Reading a nanobody interface one mutation at a time: a binder for a nitrogenase cofactor biosynthesis protein

The target is a dinitrogenase iron-molybdenum cofactor biosynthesis protein from Heliobacteriaceae, or possibly one domain of it. Its sequence: MAIKVAVASSDGKLVNQHFGHTREFLIFEVDHQGFRFLEKRPVVPHCSCDGAPPPTAKTSVESLTDCRVVLVTRIGDGPQEKLKSLGINCIISYDFIENALNEIVSSEIASS
The binder is a nanobody, a single antibody domain of 112 residues. Its starting sequence: EVQLVESGGGLVQAGGSLRLSCVASGIIDKDALMAWYRQPPGNERDWVATILRGSTNYADSVKGRFTVSRDNAKNTLYLQMNSLEPEDTATYYCWDFARDIWGQGTLVTVSS

Structure prediction before any mutation:
């Protein structure tokens, strides 16, 4: 059974973005056999203090409701609680995206 | 400013092979996400294959027939296409996630 994993990355190489600062997520589909890239999903950062986001902009949390896992370098307590309430696991990583995804392939999360 | 240029497309009979190249005008990060997409005539652009560091992934429709690779010394991404079918007829595009840039495309026509 495959799950969706959102990765906060600016360089397509590393998990390297804070949940609140990332401008996009890489979305992968992951199961026990491996992973595959699905799409780049742009988001409006929560931590932008310089102006109000557009009224129609989705929050990062709202943009990820179809995901089971989110990989980020950091996340604030508020967004983390929201993700948890939606059944979305948040994993802190600074690793190569490839390595982090392979850990999920091997984990109990991909077994559901 | 980096540009991507695809080449290697053309007319080929079903069962044949083609190798597409995507040459970057600048340095490609050997560990970063790059992908091939295709746009069949009159349809939307579809994902074909992804390379992320040492991992490759393929759409179900091309798995076993297509191989993505890269040559970092030449700043080139390749798509080896074997056992071509008429359904593979499309314009093929190379995509670099980090720069969010696309090539201009190369047309592949597979005749029965």
């Amino acid at each position: 059974m495959a799950i969706k994993v959102a990765v906060a990355s600016s360089d397509g190489k590393l998990v390297n973005q804070h949940f609140g600062h990332t401008r996009e997520f890489l979305i992968f589909e992951v199961d026990h056999q491996g992973f595959r890239f699905l799409e780049k999903r742009p988001v409006v950062p929560h931590c932008s203090c310089d102006g109000a986001p557009p009224p129609t902009a989705k929050t990062s949390v709202e943009s990820l409701t179809d995901c089971r896992v989110v990989l980020v370098t950091r996340i604030g307590d508020g967004p983390q609680e929201k993700l948890k309430s939606l059944g979305i696991n948040c994993i802190i990583s600074y690793d190569f995206i490839e390595n982090a995804l392979n850990e999920i392939v091997s984990s109990e999360i991909a077994s559901s | 400013e980096v540009q991507l240029v695809e080449s290697g497309g053309g007319l080929v009979q079903a069962g044949g092979s083609l190798r597409l190249s995507c040459v970057a005008s600048g340095i490609i990060d050997k560990d970063a996400l790059m992908a091939w997409y295709r746009q069949p005539p009159g349809n939307e652009r579809d994902w074909v294959a992804t390379i992320l560091r040492g991992s490759t992934n393929y759409a179900d429709s091309v798995k076993g027939r297509f191989t993505v690779s890269r040559d970092n010394a030449k700043n080139t991404l390749y798509l080896q296409m074997n056992s071509l079918e008429p359904e593979d007829t499309a314009t093929y595009y190379c995509w670099d996630f980090a720069r969010d840039i696309w090539g201009q495309g190369t047309l592949v026509t597979v005749s029965s």

Residues are numbered straight along each chain, not by an antibody scheme. Everything here is computed, the structures as well as the verdicts: a model judges how well each interface holds together, and nobody has measured binding.

The site on the target mixes grease and charge. F28, F35 and F37 lie on strands with L26, and F96 and I97 sit nearby. Around them are the positive residues K13, R36 and K40 and the negative residues D11, E24 and E98. In the starting model, the binder's first loop (CDR1) reaches K13 and G12, with D29 forming a salt bridge to K13. The second loop (CDR2) covers F28, F35 and E98, where R53 forms another salt bridge. The third (CDR3) lies near D11, F37 and K40. Each step below changes the best design so far, called the reference.

True or false: G54R, in the binder's CDR2, strengthens binding to the target? True, by prediction: binding improves, and R54 joins the reference. G54 makes a backbone hydrogen bond to the target's E98, and R54 makes the same one. The listed contacts therefore don't explain the gain. A positive side chain in the neighborhood of negative E98 may help through general charge attraction, but that is an inference.

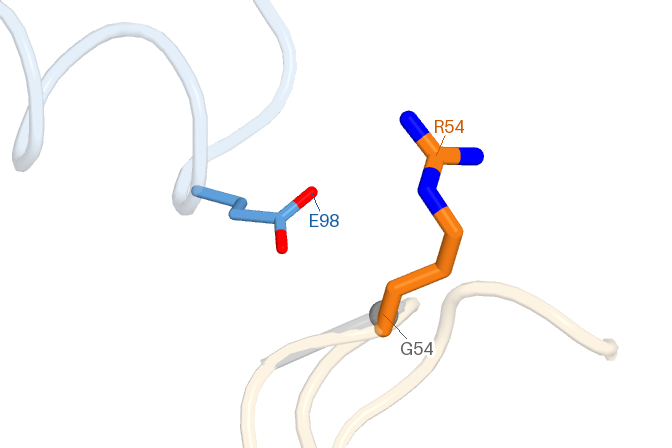
Close-up of G54R with the target's E98, showing the old side chain in gray, the new one in orange and the target in blue. In every panel, a dashed line is a polar contact in that particular model; some don't hold up in repeat predictions, and the text doesn't count them.

Is the F97I variant, changed in the middle of CDR3, predicted to be the better binder here? Yes, it is predicted better, and I97 is carried forward. F97 touches a mixed group on the target: D11, G12, E24, L26 and K40. I97 touches fewer residues, F37 and K40, and its backbone gains a hydrogen bond to K40. A smaller greasy side chain probably suits this partly charged pocket better than a large aromatic ring.

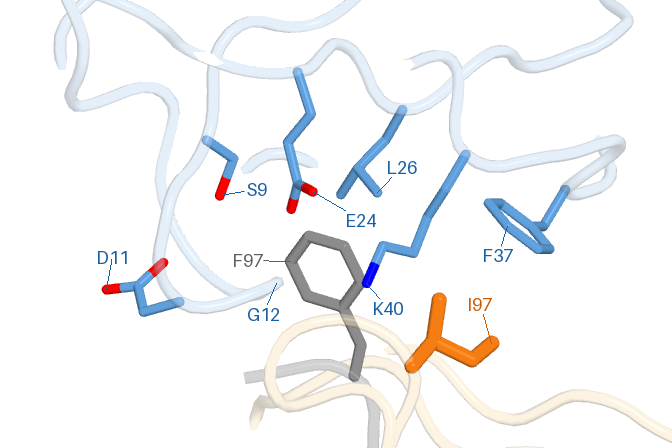
Close-up of F97I, with the target's D11, G12, E24, L26, F37 and K40 among the residues drawn.

If you tried D29N in CDR1 together with S55I in CDR2, what outcome would you anticipate? A steep decline is predicted, so the reference keeps D29 and S55. N29 gives up the salt bridge to the target's K13, though its side chain hydrogen-bonds to the backbone of D11. I55 still touches F35 and E98 but loses both hydrogen bonds that S55 makes to E98. D31 also loses its contacts with K13 and F96, while R53 gains a hydrogen bond to N99. Lost polar bonds plausibly outweigh the new ones, but the pair can't tell us which mutation does the damage.

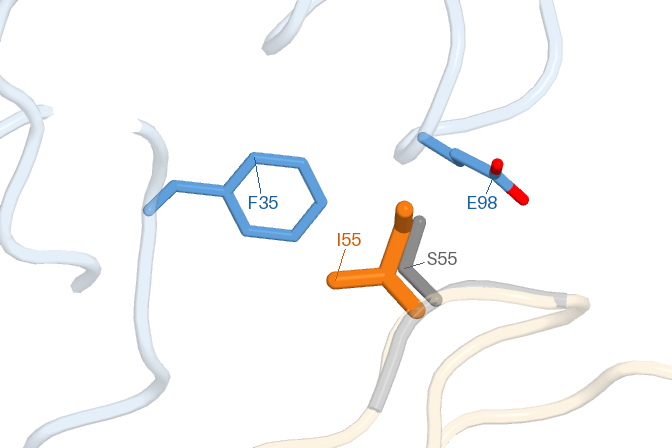
Close-up of S55I with the target's F35 and E98.

Does K30E, a charge reversal in CDR1, strengthen the binding of the binder to the target? No, binding is predicted to stay about the same, and K30 remains in the reference. Neither K30 nor E30 has a steady contact with the target in these models. That is probably why even a full swap of charge matters so little here.

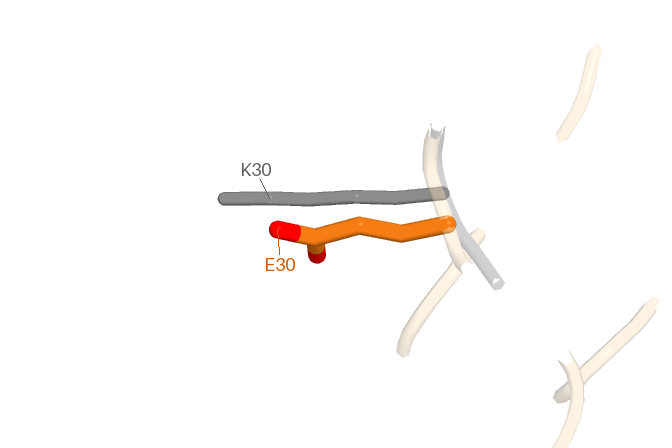
Close-up of K30E, where no target residue is close enough to be drawn.

Would you call R53I, in CDR2, a gain or a loss for binding? Seemingly a loss, and a large one by prediction; R53 stays. R53 lies against the target's F96 and E98 and forms a salt bridge with E98. I53 still touches both residues but has no charge to offer E98. The backbone hydrogen bond from R54 to E98 disappears too, as does D31's contact with F96. The likeliest reason for the drop is the missing positive charge.

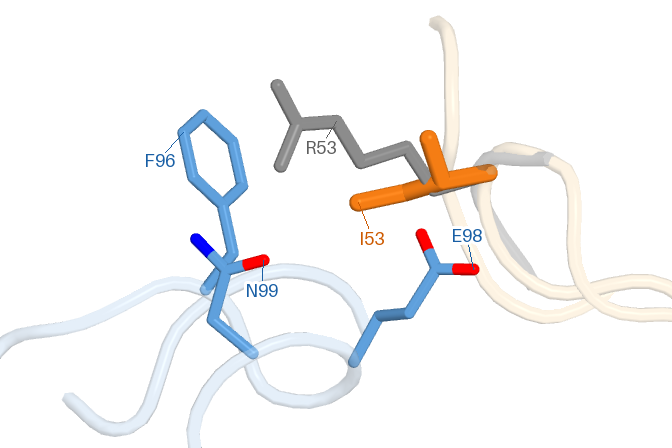
Close-up of R53I with the target's F96, E98 and N99.

True or false: S55T, in CDR2, strengthens binding to the target? False; binding is predicted to be essentially unchanged, and the reference keeps S55. Threonine has the same hydroxyl group as serine plus one extra methyl. T55 keeps every listed contact: F35, E98, and both the backbone and side-chain hydrogen bonds to E98. The extra methyl seems to fit without adding anything.

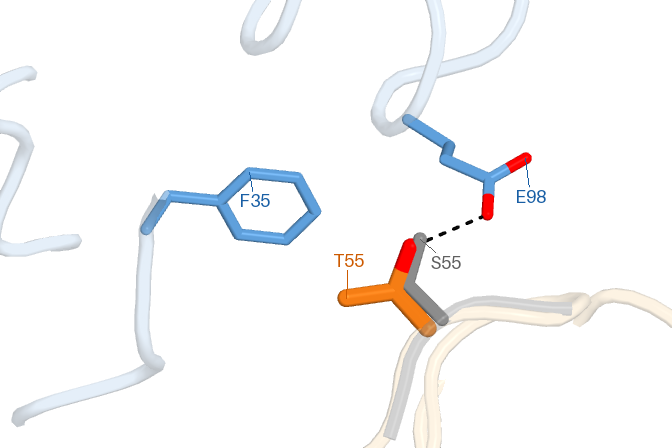
Close-up of S55T with the target's F35 and E98.

Is the D31Y variant, altered in CDR1, predicted to be the better binder here? No, it is predicted far worse, and D31 stays in place. The contact list alone would not warn you: Y31 touches the target's K13 and F96 just as D31 does, and R53 even picks up a hydrogen bond to N99. What is gone is a negative charge beside positive K13. That loss, perhaps along with the bulk of the ring, is a reasonable inference for the drop.

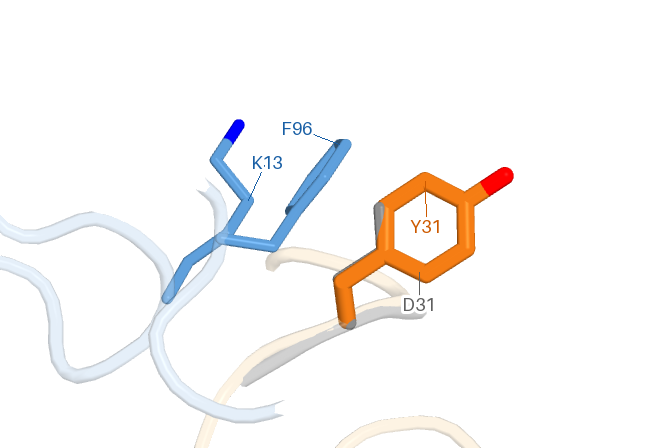
Close-up of D31Y with the target's K13 and F96.

If you tried I97D in CDR3, what outcome for binding would you anticipate? A large decline, according to the model, so I97 holds its place. I97 rests against the target's F37 and K40, with a backbone hydrogen bond to K40. An aspartate might look attractive next to a lysine, but the model can't settle the variant into a reliable position, so its new contacts can't be read. Putting a charge where a greasy side chain meets F37 is the probable problem.

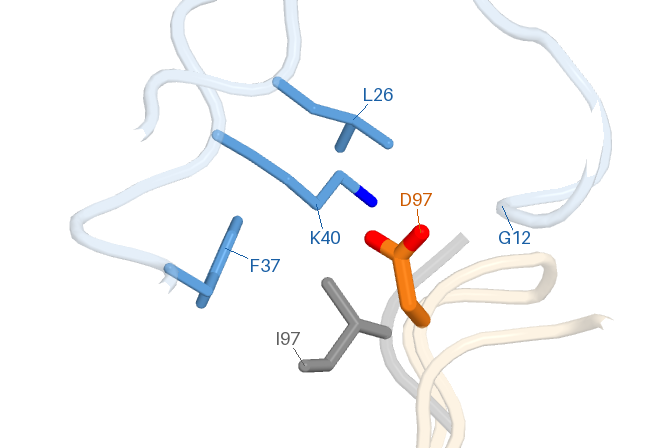
Close-up of I97D, laid onto the earlier design's pose, with the target's G12, L26, F37 and K40.

Does A32I, in CDR1, strengthen the binding of the binder to the target? No, binding is predicted to stay about the same, and A32 is kept. A32 sits at the edge of the contact, only lightly meeting the target's D11, G12 and K13. The larger I32 meets the same three residues just as lightly. Extra greasy surface probably earns little where it isn't pressed against the target.

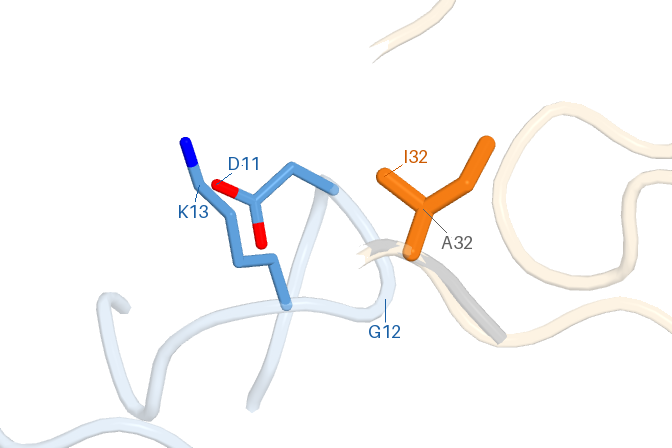
Close-up of A32I with the target's D11, G12 and K13.

Would D31S, back in CDR1, be a gain or a loss for binding? Seemingly a loss: the variant is predicted worse, and the reference keeps D31. S31 is small and polar, and it still touches the target's K13 and F96. R53 again gains a hydrogen bond to N99. As with tyrosine at this position, the negative charge near K13 is missing, which again looks like the simplest reason. The predicted drop is smaller than tyrosine's.

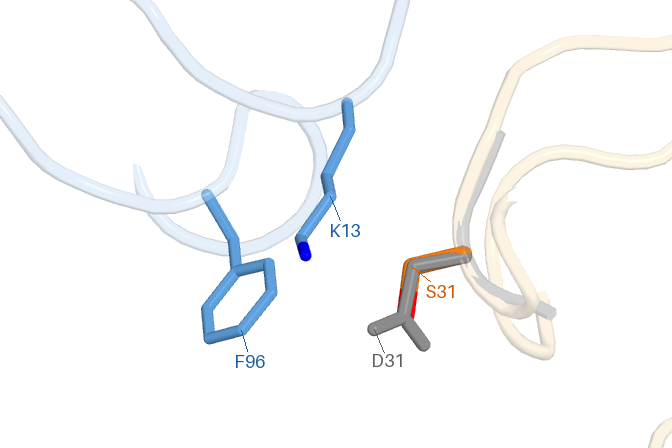
Close-up of D31S with the target's K13 and F96.

True or false: D100E, near the end of CDR3, strengthens binding to the target? False; binding is predicted to get weaker, and D100 remains. This one runs against the contacts. In the reference, D100 has only a light contact with the target's K40, while E100 forms a salt bridge to it. Glutamate keeps the charge but is longer, and that length may cost something elsewhere in the loop. Nothing in the contacts shows where.

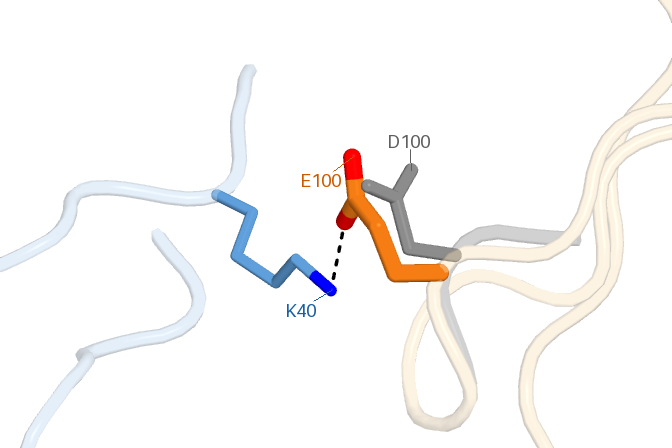
Close-up of D100E with the target's K40.

Is the A32S variant, in CDR1, predicted to be the better binder here? No, it is predicted comparable, so A32 stays. S32 has the same light contact with the target's D11, G12 and K13 as alanine does, and its hydroxyl finds no listed hydrogen bond. Greasy or polar, a modest change here seems to go unnoticed.

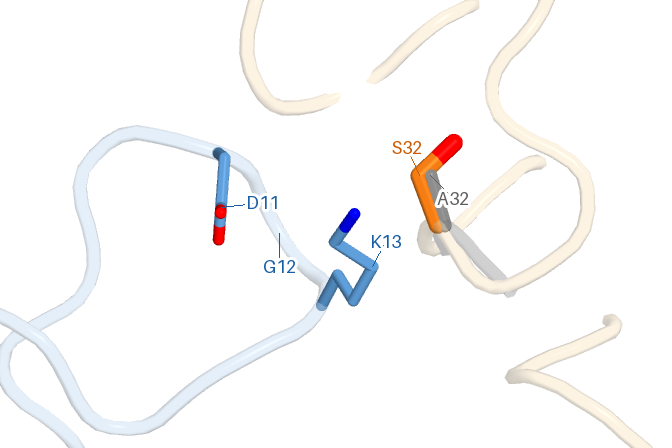
Close-up of A32S with the target's D11, G12 and K13.

If you tried I97L and A98S together in CDR3, what outcome would you anticipate? A decline is predicted, and I97 and A98 both stay. L97 keeps the contacts with the target's F37 and K40 and the backbone hydrogen bond to K40, and it adds L26. S98 still touches D11. The one listed loss is elsewhere, where L33 no longer rests on G12. The reshaped leucine or the added hydroxyl could be at fault, and this pair can't separate them.

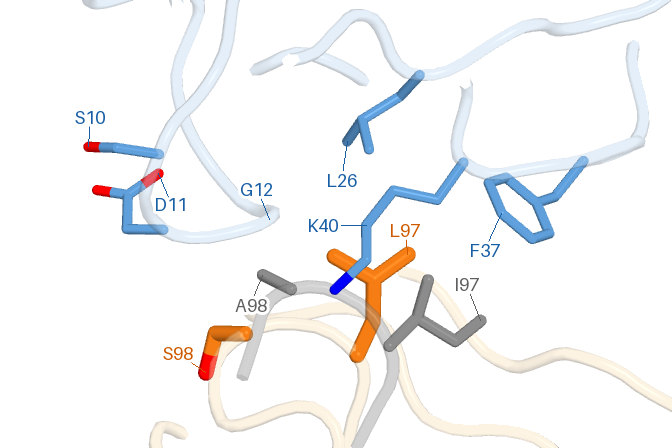
Close-up of I97L and A98S, with the target's D11, G12, L26, F37 and K40 among the residues drawn.

Does D29E, in CDR1, strengthen the binding of the binder to the target? No, binding is predicted to stay about the same, and D29 is retained. E29 keeps the salt bridge to the target's K13, but it also comes close to D11, which carries the same negative charge. D31 loses its contacts with K13 and F96. The preserved salt bridge may roughly offset those costs.

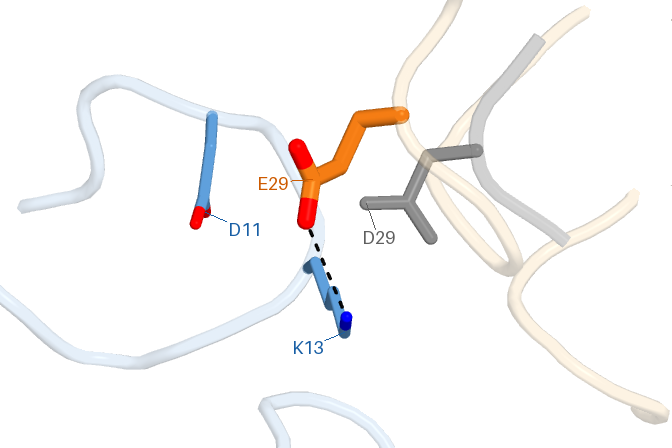
Close-up of D29E with the target's D11 and K13.

Would N57I, at the far end of CDR2, be a gain or a loss for binding? Seemingly a loss, and the prediction makes it a large one; N57 stays. The side chain of N57 hydrogen-bonds to the backbone of the target's F35 and rests against R36. I57 can do no hydrogen bonding with its side chain, and the model gives it no trustworthy placement. A greasy residue in a polar spot beside a charged arginine is the likely trouble.

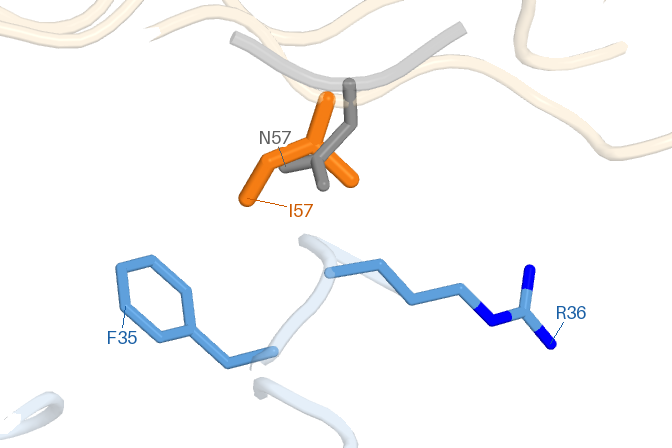
Close-up of N57I with the target's F35 and R36.

True or false: D29Q in CDR1 combined with N57D in CDR2 strengthens binding to the target? True, by prediction: binding improves, and both Q29 and D57 enter the reference. Q29 drops the salt bridge to the target's K13 and has no steady contact of its own. D57 gives up the hydrogen bond to F35 but forms a salt bridge with R36. Meanwhile the backbones of I28 and K30 gain hydrogen bonds to K13, and A32 now rests on K13. Pairing a negative charge with R36 makes chemical sense, but the two mutations arrive together and can't be credited separately.

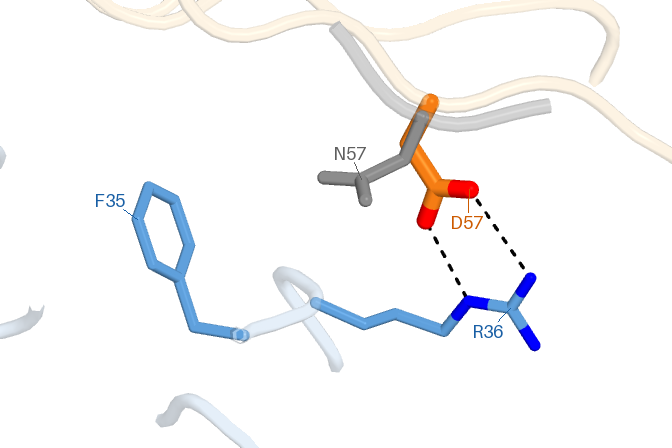
Close-up of N57D with the target's F35 and R36.

Is the D31G variant, in CDR1 of this new reference, predicted to be the better binder? No, it is predicted far worse, and D31 stays. Glycine has no side chain to reach the target's K13 and F96, leaving only a light contact with G12. The losses spread: I28's backbone hydrogen bond to K13, A32's contact with K13, and the hydrogen bond from R99's side chain to the backbone of D11. Losing both the charge and the side chain's contacts plausibly accounts for the drop.

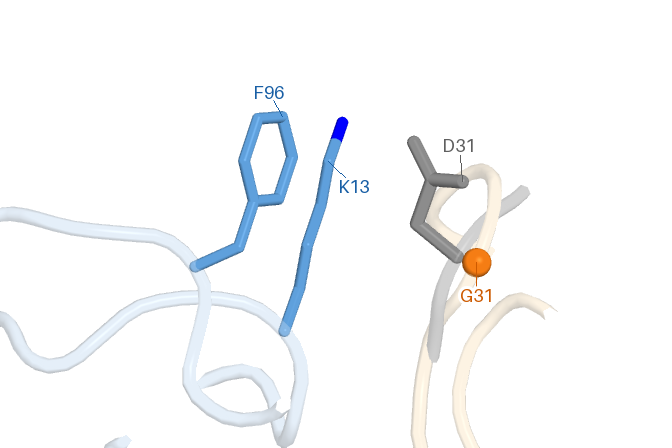
Close-up of D31G with the target's K13 and F96.

The best design overall is therefore the reference that carries G54R, F97I, D29Q and N57D, predicted to be far better than the starting nanobody. Its sequence: EVQLVESGGGLVQAGGSLRLSCVASGIIQKDALMAWYRQPPGNERDWVATILRRSTDYADSVKGRFTVSRDNAKNTLYLQMNSLEPEDTATYYCWDIARDIWGQGTLVTVSS

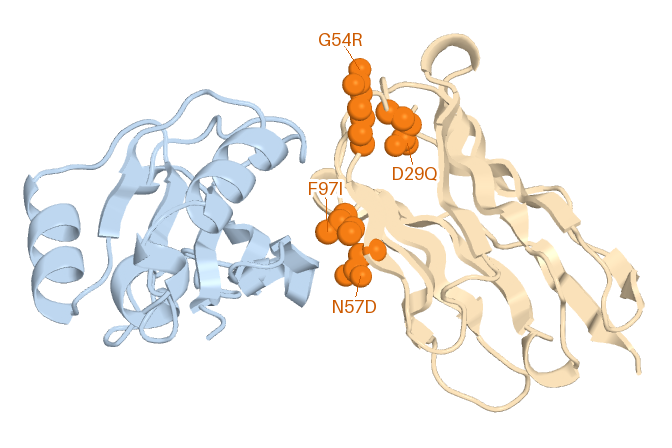
The whole final complex, with the target in pale blue, the binder in pale orange and the side chains that differ from the start as orange spheres.

So what does this target want from a binder? The predictions favor matching its charges around a greasy center. Near the target's K13, position 31 should stay aspartate: tyrosine, serine and glycine all lose ground, even when contacts survive. Facing E98, position 53 wants arginine, and arginine at 54 helps for less obvious reasons. Position 55 seems to want a small hydroxyl side chain; serine and threonine are equivalent, while isoleucine fails in a pair that leaves some doubt.

Beside R36, position 57 should be polar. Aspartate looks promising, though it was only tried with D29Q, and isoleucine does badly. Against F37 and K40, position 97 favors isoleucine over phenylalanine, and aspartate is a poor choice. Leucine is doubtful, having been tried only alongside A98S. At position 100, aspartate is preferred to glutamate, despite the latter's salt bridge to K40.

Positions 29 and 32 look more forgiving, as does 30, although K30E was tried before that residue's backbone bonded to K13. What to avoid is a greasy side chain in place of a polar partner, a charge buried against F37, or a positive charge near R36, where the binder's own K63 already sits uncomfortably close. And a contact list is only a guide: D31Y keeps its contacts and D100E gains one, yet both are predicted to bind less well.